# Fitting a nanobody to a flavin reductase domain protein

The chemical problem at this site is to satisfy a mixed surface. Across its helix, strands and loops, nonpolar side chains that benefit from burial lie beside polar and charged groups that need partners if they lose their water. The target is a flavin reductase domain FMN-binding protein from Alicyclobacillus, and the binder is a nanobody.

Target sequence: MTEVDAQAFRRTCGLFTTGVTVVTTVVDGHVHGMTANSFTSVSLEPPLVLVCFDVRSKMAQLLPLSKAFTINVLAHDQEPVSRHFAGSAGGWNGTFIPFGSSVRLDDCLAALSCEVYAQYPAGDHVIVLGRVNDIYQRDEAGVPLVFWRGRYTSLVDDASARTCLG

Starting nanobody: QVKLQESGGGLVQPGGSLRLSCASSVPVSKFLLMGWYRQAPGKQRELVAGILFLGVTIYADSVKGRFTISRDDAKNTVFLQMNSLTTEDTAVYYCNAIPIGTPLGYDYWGQGTQVTVSS

The two are predicted to dock like this:
């Protein structure tokens, strides 16, 4: 039996491009946020999404208690916000806006308000399904913050991304 | 059909110790999180300690360093070791469990066990 090398696994997964989110929740009136790129959509009826957290993370401890969270999708110029909520130095000086039973960032590209729908242990992570009960999109069009090969980047050509819509 | 039964409560002097047990009618591996809440007269029920899989634990600030939560899968039981008790720890202690994968989000609760810290 061949054991998959952890670094090779991480490098291989990193070739799959993702957006970047900040997950926010409120416990006892205190807001907690954590950067995550393990977001995916799951279902239309009911509207479900998921996000995965290391079981040792603060978010994995808080979500069973708060039972609600927001997925905040970051825009291309929000790498500093991503780094802040990933635990890096520097502060985020924006404002949390009430949103469902939780809060959203005032300056995110989009947000999904979720109730915790179900949670599943999966190895050293927890899969958290959220039932979406409200959405937000900012007024002006924007492009997302992108994560690829362990690095923040942006879309190469916005015009090329739009040719499939026409 | 899921039944949680607490035991180990009682009267103890300040500075003393107690060990609470919560026996589950189903394997504790069916739960995402098991833990203990407490409710003193006239106060809201508050989290005391919780235990997730892989040994991950949660403690209220007021009990850190004094209380230890643990689980024994073979006995289908979660324990709360309470040391250095003060009168502020007097409350009814409730076992709580959150099931894996339930779309209804139901918690299960025990009936409670009284802990009284008094000289």
């Amino acid at each position: 039996m061949t054991e998959v090398d952890a670094q090779a696994f991480r490098r291989t997964c990193g070739l799959f491009t993702t957006g970047v989110t900040v997950v926010t929740t409120v416990v006892d009136g205190h807001v907690h946020g954590m950067t995550a790129n393990s977001f995916t959509s799951v279902s239309l009826e009911p509207p479900l999404v998921l996000v995965c957290f290391d079981v040792r993370s603060k978010m994995a401890q808080l979500l069973p208690l708060s039972k609600a969270f927001t997925i905040n999708v970051l825009a291309h110029d929000q790498e500093p916000v991503s780094r802040h909520f990933a635990g890096s130095a520097g502060g985020w000086n924006g404002t949390f806006i009430p949103f469902g039973s939780s809060v959203r960032l005032d300056d995110c590209l989009a947000a999904l308000s979720c109730e915790v729908y179900a949670q599943y242990p999966a190895g050293d992570h927890v899969i958290v399904l959220g039932r979406v009960n409200d959405i937000y999109q900012r007024d002006e069009a924007g492009v997302p913050l992108v994560f690829w090969r362990g690095r923040y980047t942006s879309l190469v050509d916005d015009a090329s991304a739009r040719t499939c819509l026409g | 059909q899921v039944k949680l039964q607490e035991s180990g409560g009682g009267l103890v002097q300040p500075g003393g110790s107690l060990r609470l047990s919560c026996a589950s009618s189903v394997p504790v591996s069916k739960f995402l999180l098991m833990g203990w809440y407490r409710q003193a007269p006239g106060k809201q029920r508050e989290l005391v300690a919780g235990i997730l899989f892989l040994g991950v634990t949660i403690y209220a600030d007021s009990v850190k360093g004094r209380f230890t939560i643990s689980r024994d899968d073979a006995k289908n039981t979660v324990f709360l070791q309470m040391n250095s008790l003060t009168t502020e720890d007097t409350a009814v202690y409730y076992c709580n469990a959150i099931p894996i994968g339930t779309p209804l989000g139901y918690d299960y609760w025990g009936q409670g066990t009284q802990v009284t810290v008094s000289s």

Every structure and binding outcome here is computed, not measured. Numbering runs sequentially along each chain and follows no antibody scheme. Substitutions are always in the binder, and each trial starts from the best design so far, called the parent.

At the start, the binder's CDR1 loop rests L32 and L33 on target P64, while CDR2 gathers around target V55 and Q61. CDR3 lies along the target strand from Y117 to P121, and its D107 forms a salt bridge with target K67.

Trial 1. L52->I and F53->H alter CDR2, where L52 touches target V55 and Q61, and F53 touches target V55, P121, H125 and V126. Binding drops, according to the model. I52 keeps only V55, H53 keeps V55 and P121, and binder L32 loses target P64 and P121. A polar histidine may suit this largely nonpolar patch less well, though isoleucine's different branching could also contribute.

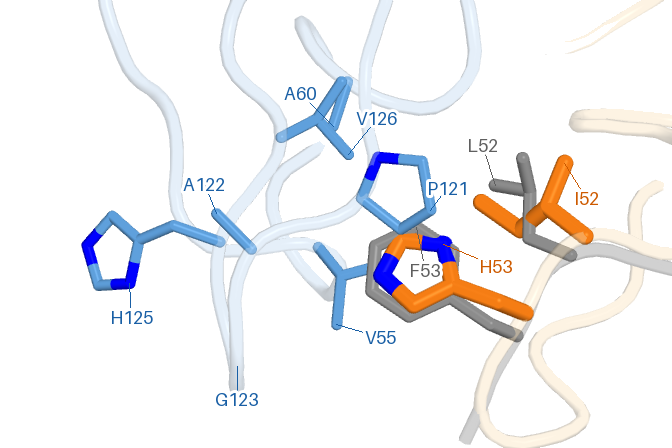
F53->H and L52->I near target V55, P121, H125 and V126, with old side chains gray, new ones orange and target residues blue. In every panel, a dashed line is a polar contact in that particular model; the text follows the consensus of the predictions, so the two can differ.

Trial 2. L54->Y and V56->M enlarge two CDR2 residues. Both originally touch target V55, with L54 also reaching target D124, and V56 reaching target R56 and Q61. Under this variant, interaction is predicted to be strongly disfavoured. The model cannot place the binder reliably, so crowding is plausible but cannot be traced to either substitution.

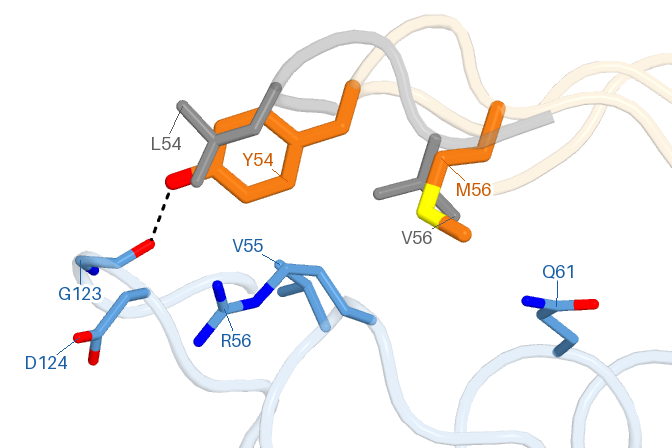
L54->Y and V56->M beside target V55, R56, Q61 and D124.

Trial 3. L104->R puts a charge at a CDR3 position with no consistent target contact. Against the parent, the computed outcome is positive for binding, and R104 is carried forward. Arginine finds no steady partner either, so the contacts do not explain the gain. It may simply tolerate exposure to water better than leucine.

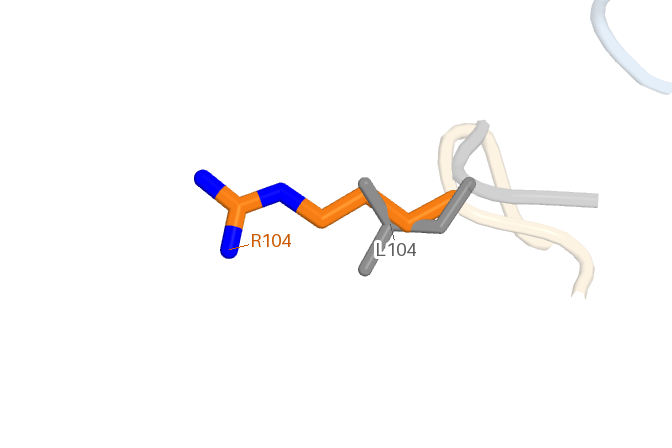
L104->R, with no target residue close enough to be drawn.

Trial 4. G101->N adds a side chain to a CDR3 glycine whose backbone hydrogen-bonds to the backbone of target Q119 and to target Y120. Predicted binding drops sharply. N101 keeps the Q119 bond, but rests against Y120 without hydrogen-bonding to it. Glycine probably permits a close approach or backbone shape that asparagine disturbs.

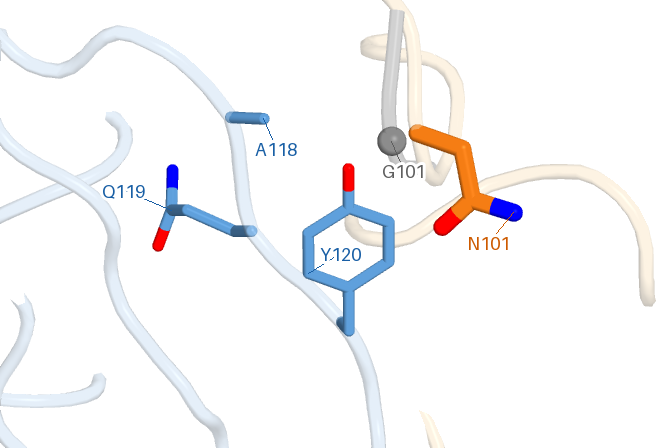
G101->N beside target A118, Q119 and Y120.

Trial 5. I100->V removes one carbon from a CDR3 side chain lying against target Y120 and P121. Interaction is expected to be essentially unaffected, and the parent keeps isoleucine. Valine reaches both target residues, suggesting that the extra carbon contributes little.

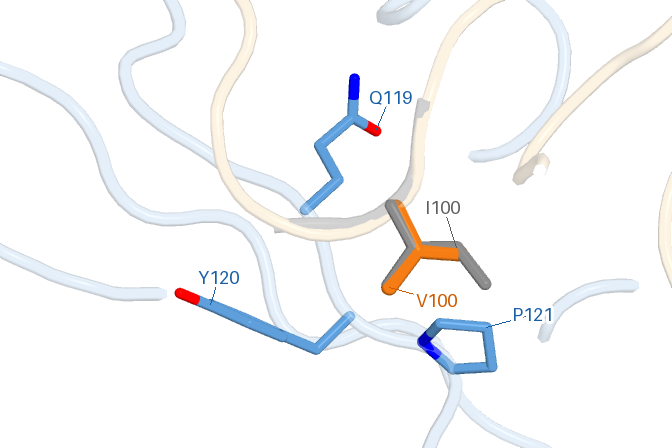
I100->V beside target Q119, Y120 and P121.

Trial 6. L54->Y enlarges the residue touching target V55 and D124, while I100->A shrinks the one touching target Y120 and P121. The computed outcome is strongly negative for binding. Y54 contacts V55 and hydrogen-bonds to its backbone but leaves D124, and A100 loses Y120. Binder L32 and V56 also lose contacts. Binder R104 gains a backbone hydrogen bond with target Y117 but approaches the like charge of target R131. The new bonds apparently cannot offset lost packing and possible repulsion.

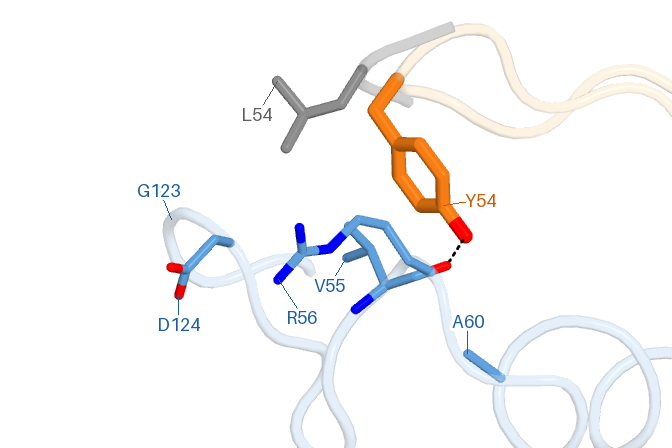
L54->Y near target V55, R56 and D124.

Trial 7. I98->L, I100->F and T102->R all fall in CDR3. I98 touches target P64, I100 touches target Y120 and P121, and T102 only grazes target Y117 and A118. Binding falls steeply in the model. No dependable pose emerges, leaving the cause unresolved among altered branching, a bulky ring and a new charge.

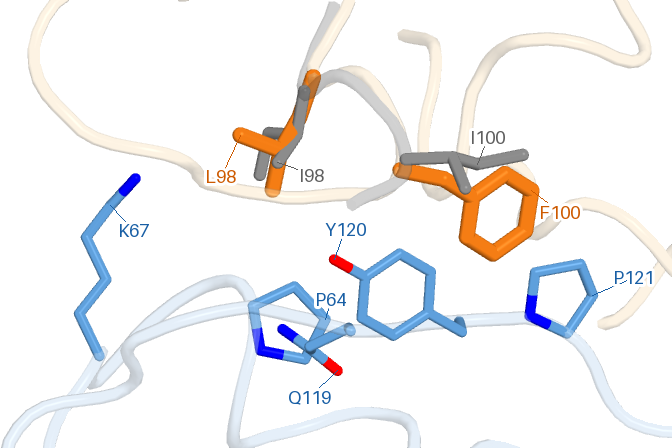
I100->F and I98->L near target P64, K67, Y120 and P121.

Trial 8. F53->P replaces the ring that now contacts target V55, P121 and H125, and P103->G removes a CDR3 side chain resting on target Y117. Under this variant, modelled interaction is disfavoured. P53 retains V55 and P121, G103 scarcely reaches Y117, and binder L32 picks up target V126. Reduced packing or altered flexibility in either loop could account for the decline.

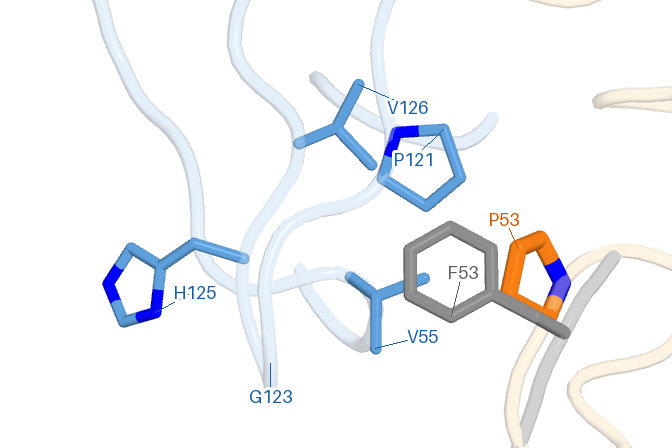
F53->P beside target V55, P121, H125 and V126.

Trial 9. F53->I, V56->Y and I100->F remove one aromatic ring and add two. In the parent, F53 meets target V55, P121 and H125; V56 meets target V55, R56 and Q61; and I100 meets target Y120 and P121. The computed result is strongly negative for binding. The binder's placement becomes uncertain, so there are no trustworthy contacts to explain why.

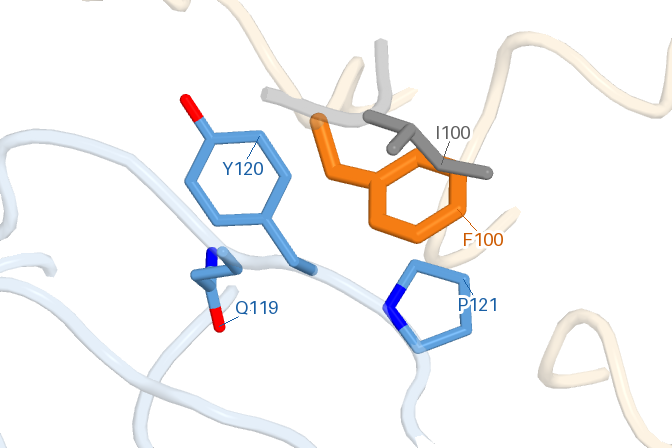
I100->F beside target Q119, Y120 and P121.

Trial 10. G101->L places a branched nonpolar side chain where the binder backbone hydrogen-bonds to target Q119 and Y120. Predicted binding drops sharply, and the model settles on no reliable arrangement. Since polar asparagine and nonpolar leucine are each costly alone, the likely issue is space or backbone geometry.

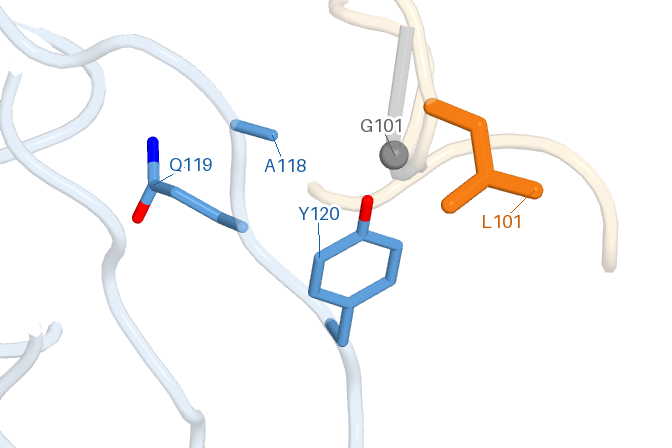
G101->L beside target A118, Q119 and Y120.

Trial 11. M34->V changes a CDR1 residue with no steady target contact. It comes with L52->M and I58->F in CDR2, where both old residues touch target Q61 and L52 also touches target V55. Interaction is predicted to be favoured, and all three substitutions enter the parent. M52 and F58 keep the same partners, and V34 still has none. Binder L54 loses target V55, and binder V56 loses target Q61. Flexible methionine and a broad ring may fit better around Q61, but the contacts show no obvious gain and no substitution can be credited alone.

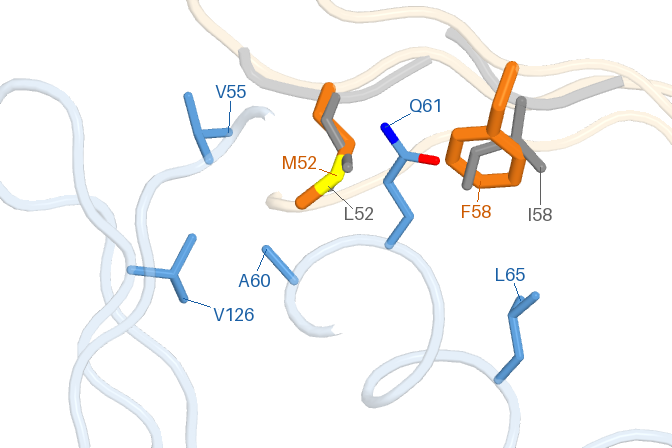
L52->M and I58->F near target V55, A60, Q61 and L65.

Trial 12. F53->L, V56->I and G101->A are each chemically modest. F53 now touches target V55, P121 and V126, V56 touches target V55 and R56, and G101 bonds to target Q119 and Y120. Against the parent, the computed outcome is strongly negative. L53 keeps only P121, I56 keeps only R56, and A101 retains the Q119 bond but trades the Y120 bond for simple contact. Binder M52 shifts from target V55 to A60, while binder L32 and I100 each lose packing. Small shape changes seem to spread across the interface.

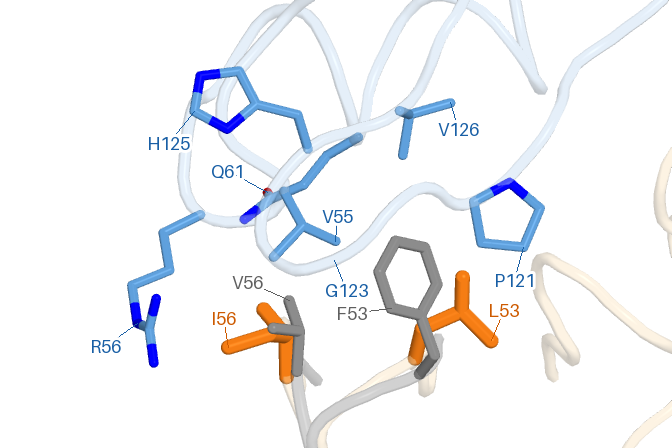
F53->L and V56->I near target V55, R56, P121 and V126.

Trial 13. L54->F puts a ring at the CDR2 position that now rests on target D124. Binding drops steeply, according to the model. F54 touches target V55 and leaves D124, as tyrosine does in trial 6. This lone substitution suggests that an aromatic ring fits poorly in leucine's place, even when it is nonpolar.

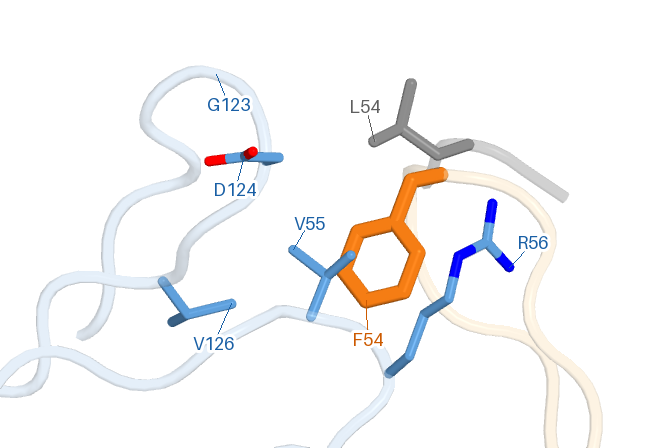
L54->F beside target V55, G123 and D124.

Trial 14. V56->G removes the side chain touching target V55 and R56, while G101->L adds one at the backbone link to target Q119 and Y120. Interaction is expected to be strongly disfavoured. No credible pose is found. G101->L has a similar effect alone in trial 10, so this says little about glycine at position 56.

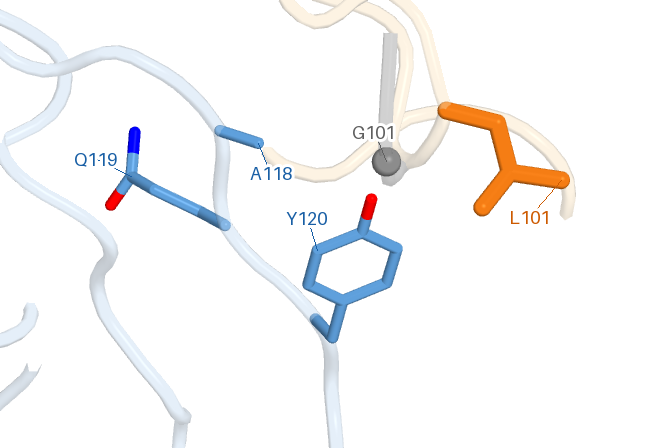
G101->L near target A118, Q119 and Y120.

Trial 15. G101->R, T102->H and R104->Q revise CDR3. G101 bonds to target Q119 and Y120, T102 brushes target Y117 and A118, and R104 brushes Y117. The computed outcome is strongly negative for binding. R101 loses both hydrogen bonds, and H102 and Q104 only skim Y117. Binder I100 leaves Y120, and binder L54 leaves target D124. Earlier trials make the loss of glycine the leading suspect, though the other substitutions may contribute.

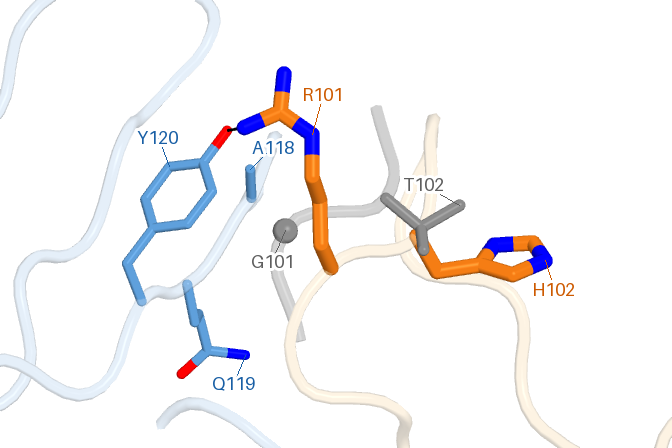
G101->R and T102->H beside target A118, Q119 and Y120.

Trial 16. T102->K and P103->I change CDR3 neighbours, of which T102 grazes target Y117 and A118, and P103 rests on Y117. Predicted binding rises, and both substitutions are carried forward. K102 lies against Y117 and hydrogen-bonds to it, while I103 contacts target V116 and Y117 and pairs its backbone with that of Y117. Unlike proline, isoleucine has a backbone NH to donate, which may extend the pairing along the target strand. The two contributions are not separated.

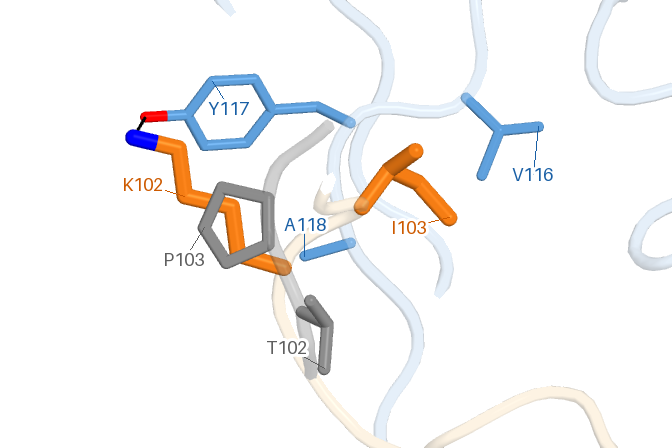
P103->I and T102->K beside target V116, Y117 and A118, with the old binder laid onto the new pose.

Trial 17. V56->I adds one carbon to the CDR2 side chain touching target V55 and R56. Under this variant, modelled interaction is disfavoured, so valine stays. I56 keeps V55 but loses R56, and binder L32 loses target V126. The larger side chain may nudge the binder out of position.

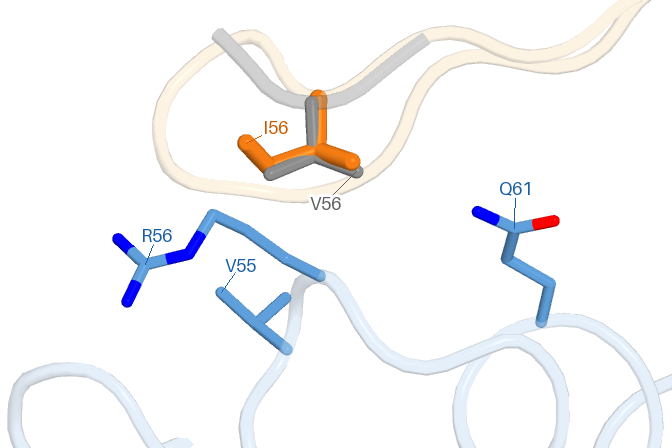
V56->I beside target V55, R56 and Q61.

The best design overall comes from trial 16. It carries M34->V, L52->M, I58->F, T102->K, P103->I and L104->R, has a confidently modelled interface, and is predicted to bind far better than the starting nanobody.

Final nanobody: QVKLQESGGGLVQPGGSLRLSCASSVPVSKFLLVGWYRQAPGKQRELVAGIMFLGVTFYADSVKGRFTISRDDAKNTVFLQMNSLTTEDTAVYYCNAIPIGKIRGYDYWGQGTQVTVSS

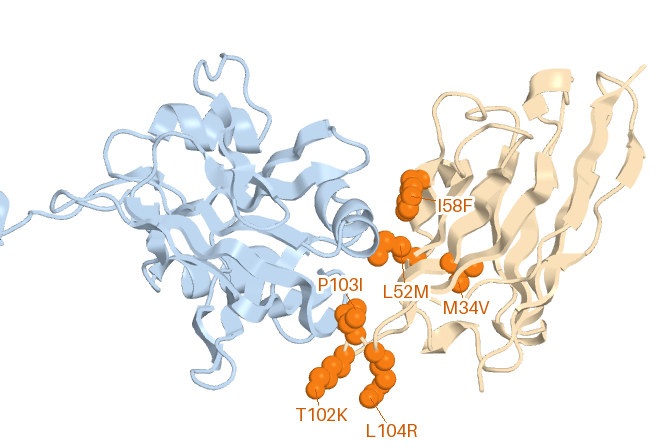
The whole final complex, with the target pale blue, the binder pale orange and side chains that differ from the start as orange spheres.

The predictions favour a CDR3 that pairs its backbone with the target strand, binder G101 with target Q119 and binder I103 with target Y117. Position 101 prefers glycine, since every variant replacing it fares far worse. Lysine at 102 and isoleucine at 103 are favoured as a pair, adding packing and hydrogen bonds. At 100, either isoleucine or valine covers target Y120 and P121. Arginine is preferred to leucine at 104, without a clear contact to explain it.

In CDR2, the predictions favour nonpolar side chains of particular shapes: phenylalanine at 53 over target V55, P121 and V126, leucine at 54 beside target D124, and valine at 56 against target V55 and R56. Binder M52 and F58 cover target Q61, though their benefit is seen only together with binder V34. Binder L32, L33 and I98 cover target P64, and binder D107 pairs with target K67, but none of these four binder positions is tested alone.

The clearest things to avoid, by these predictions, are a side chain at binder position 101, an aromatic ring at 54 and extra bulk at 56. Replacing F53, or putting alanine or phenylalanine at 100, also looks unfavourable, although that evidence comes only from combined substitutions.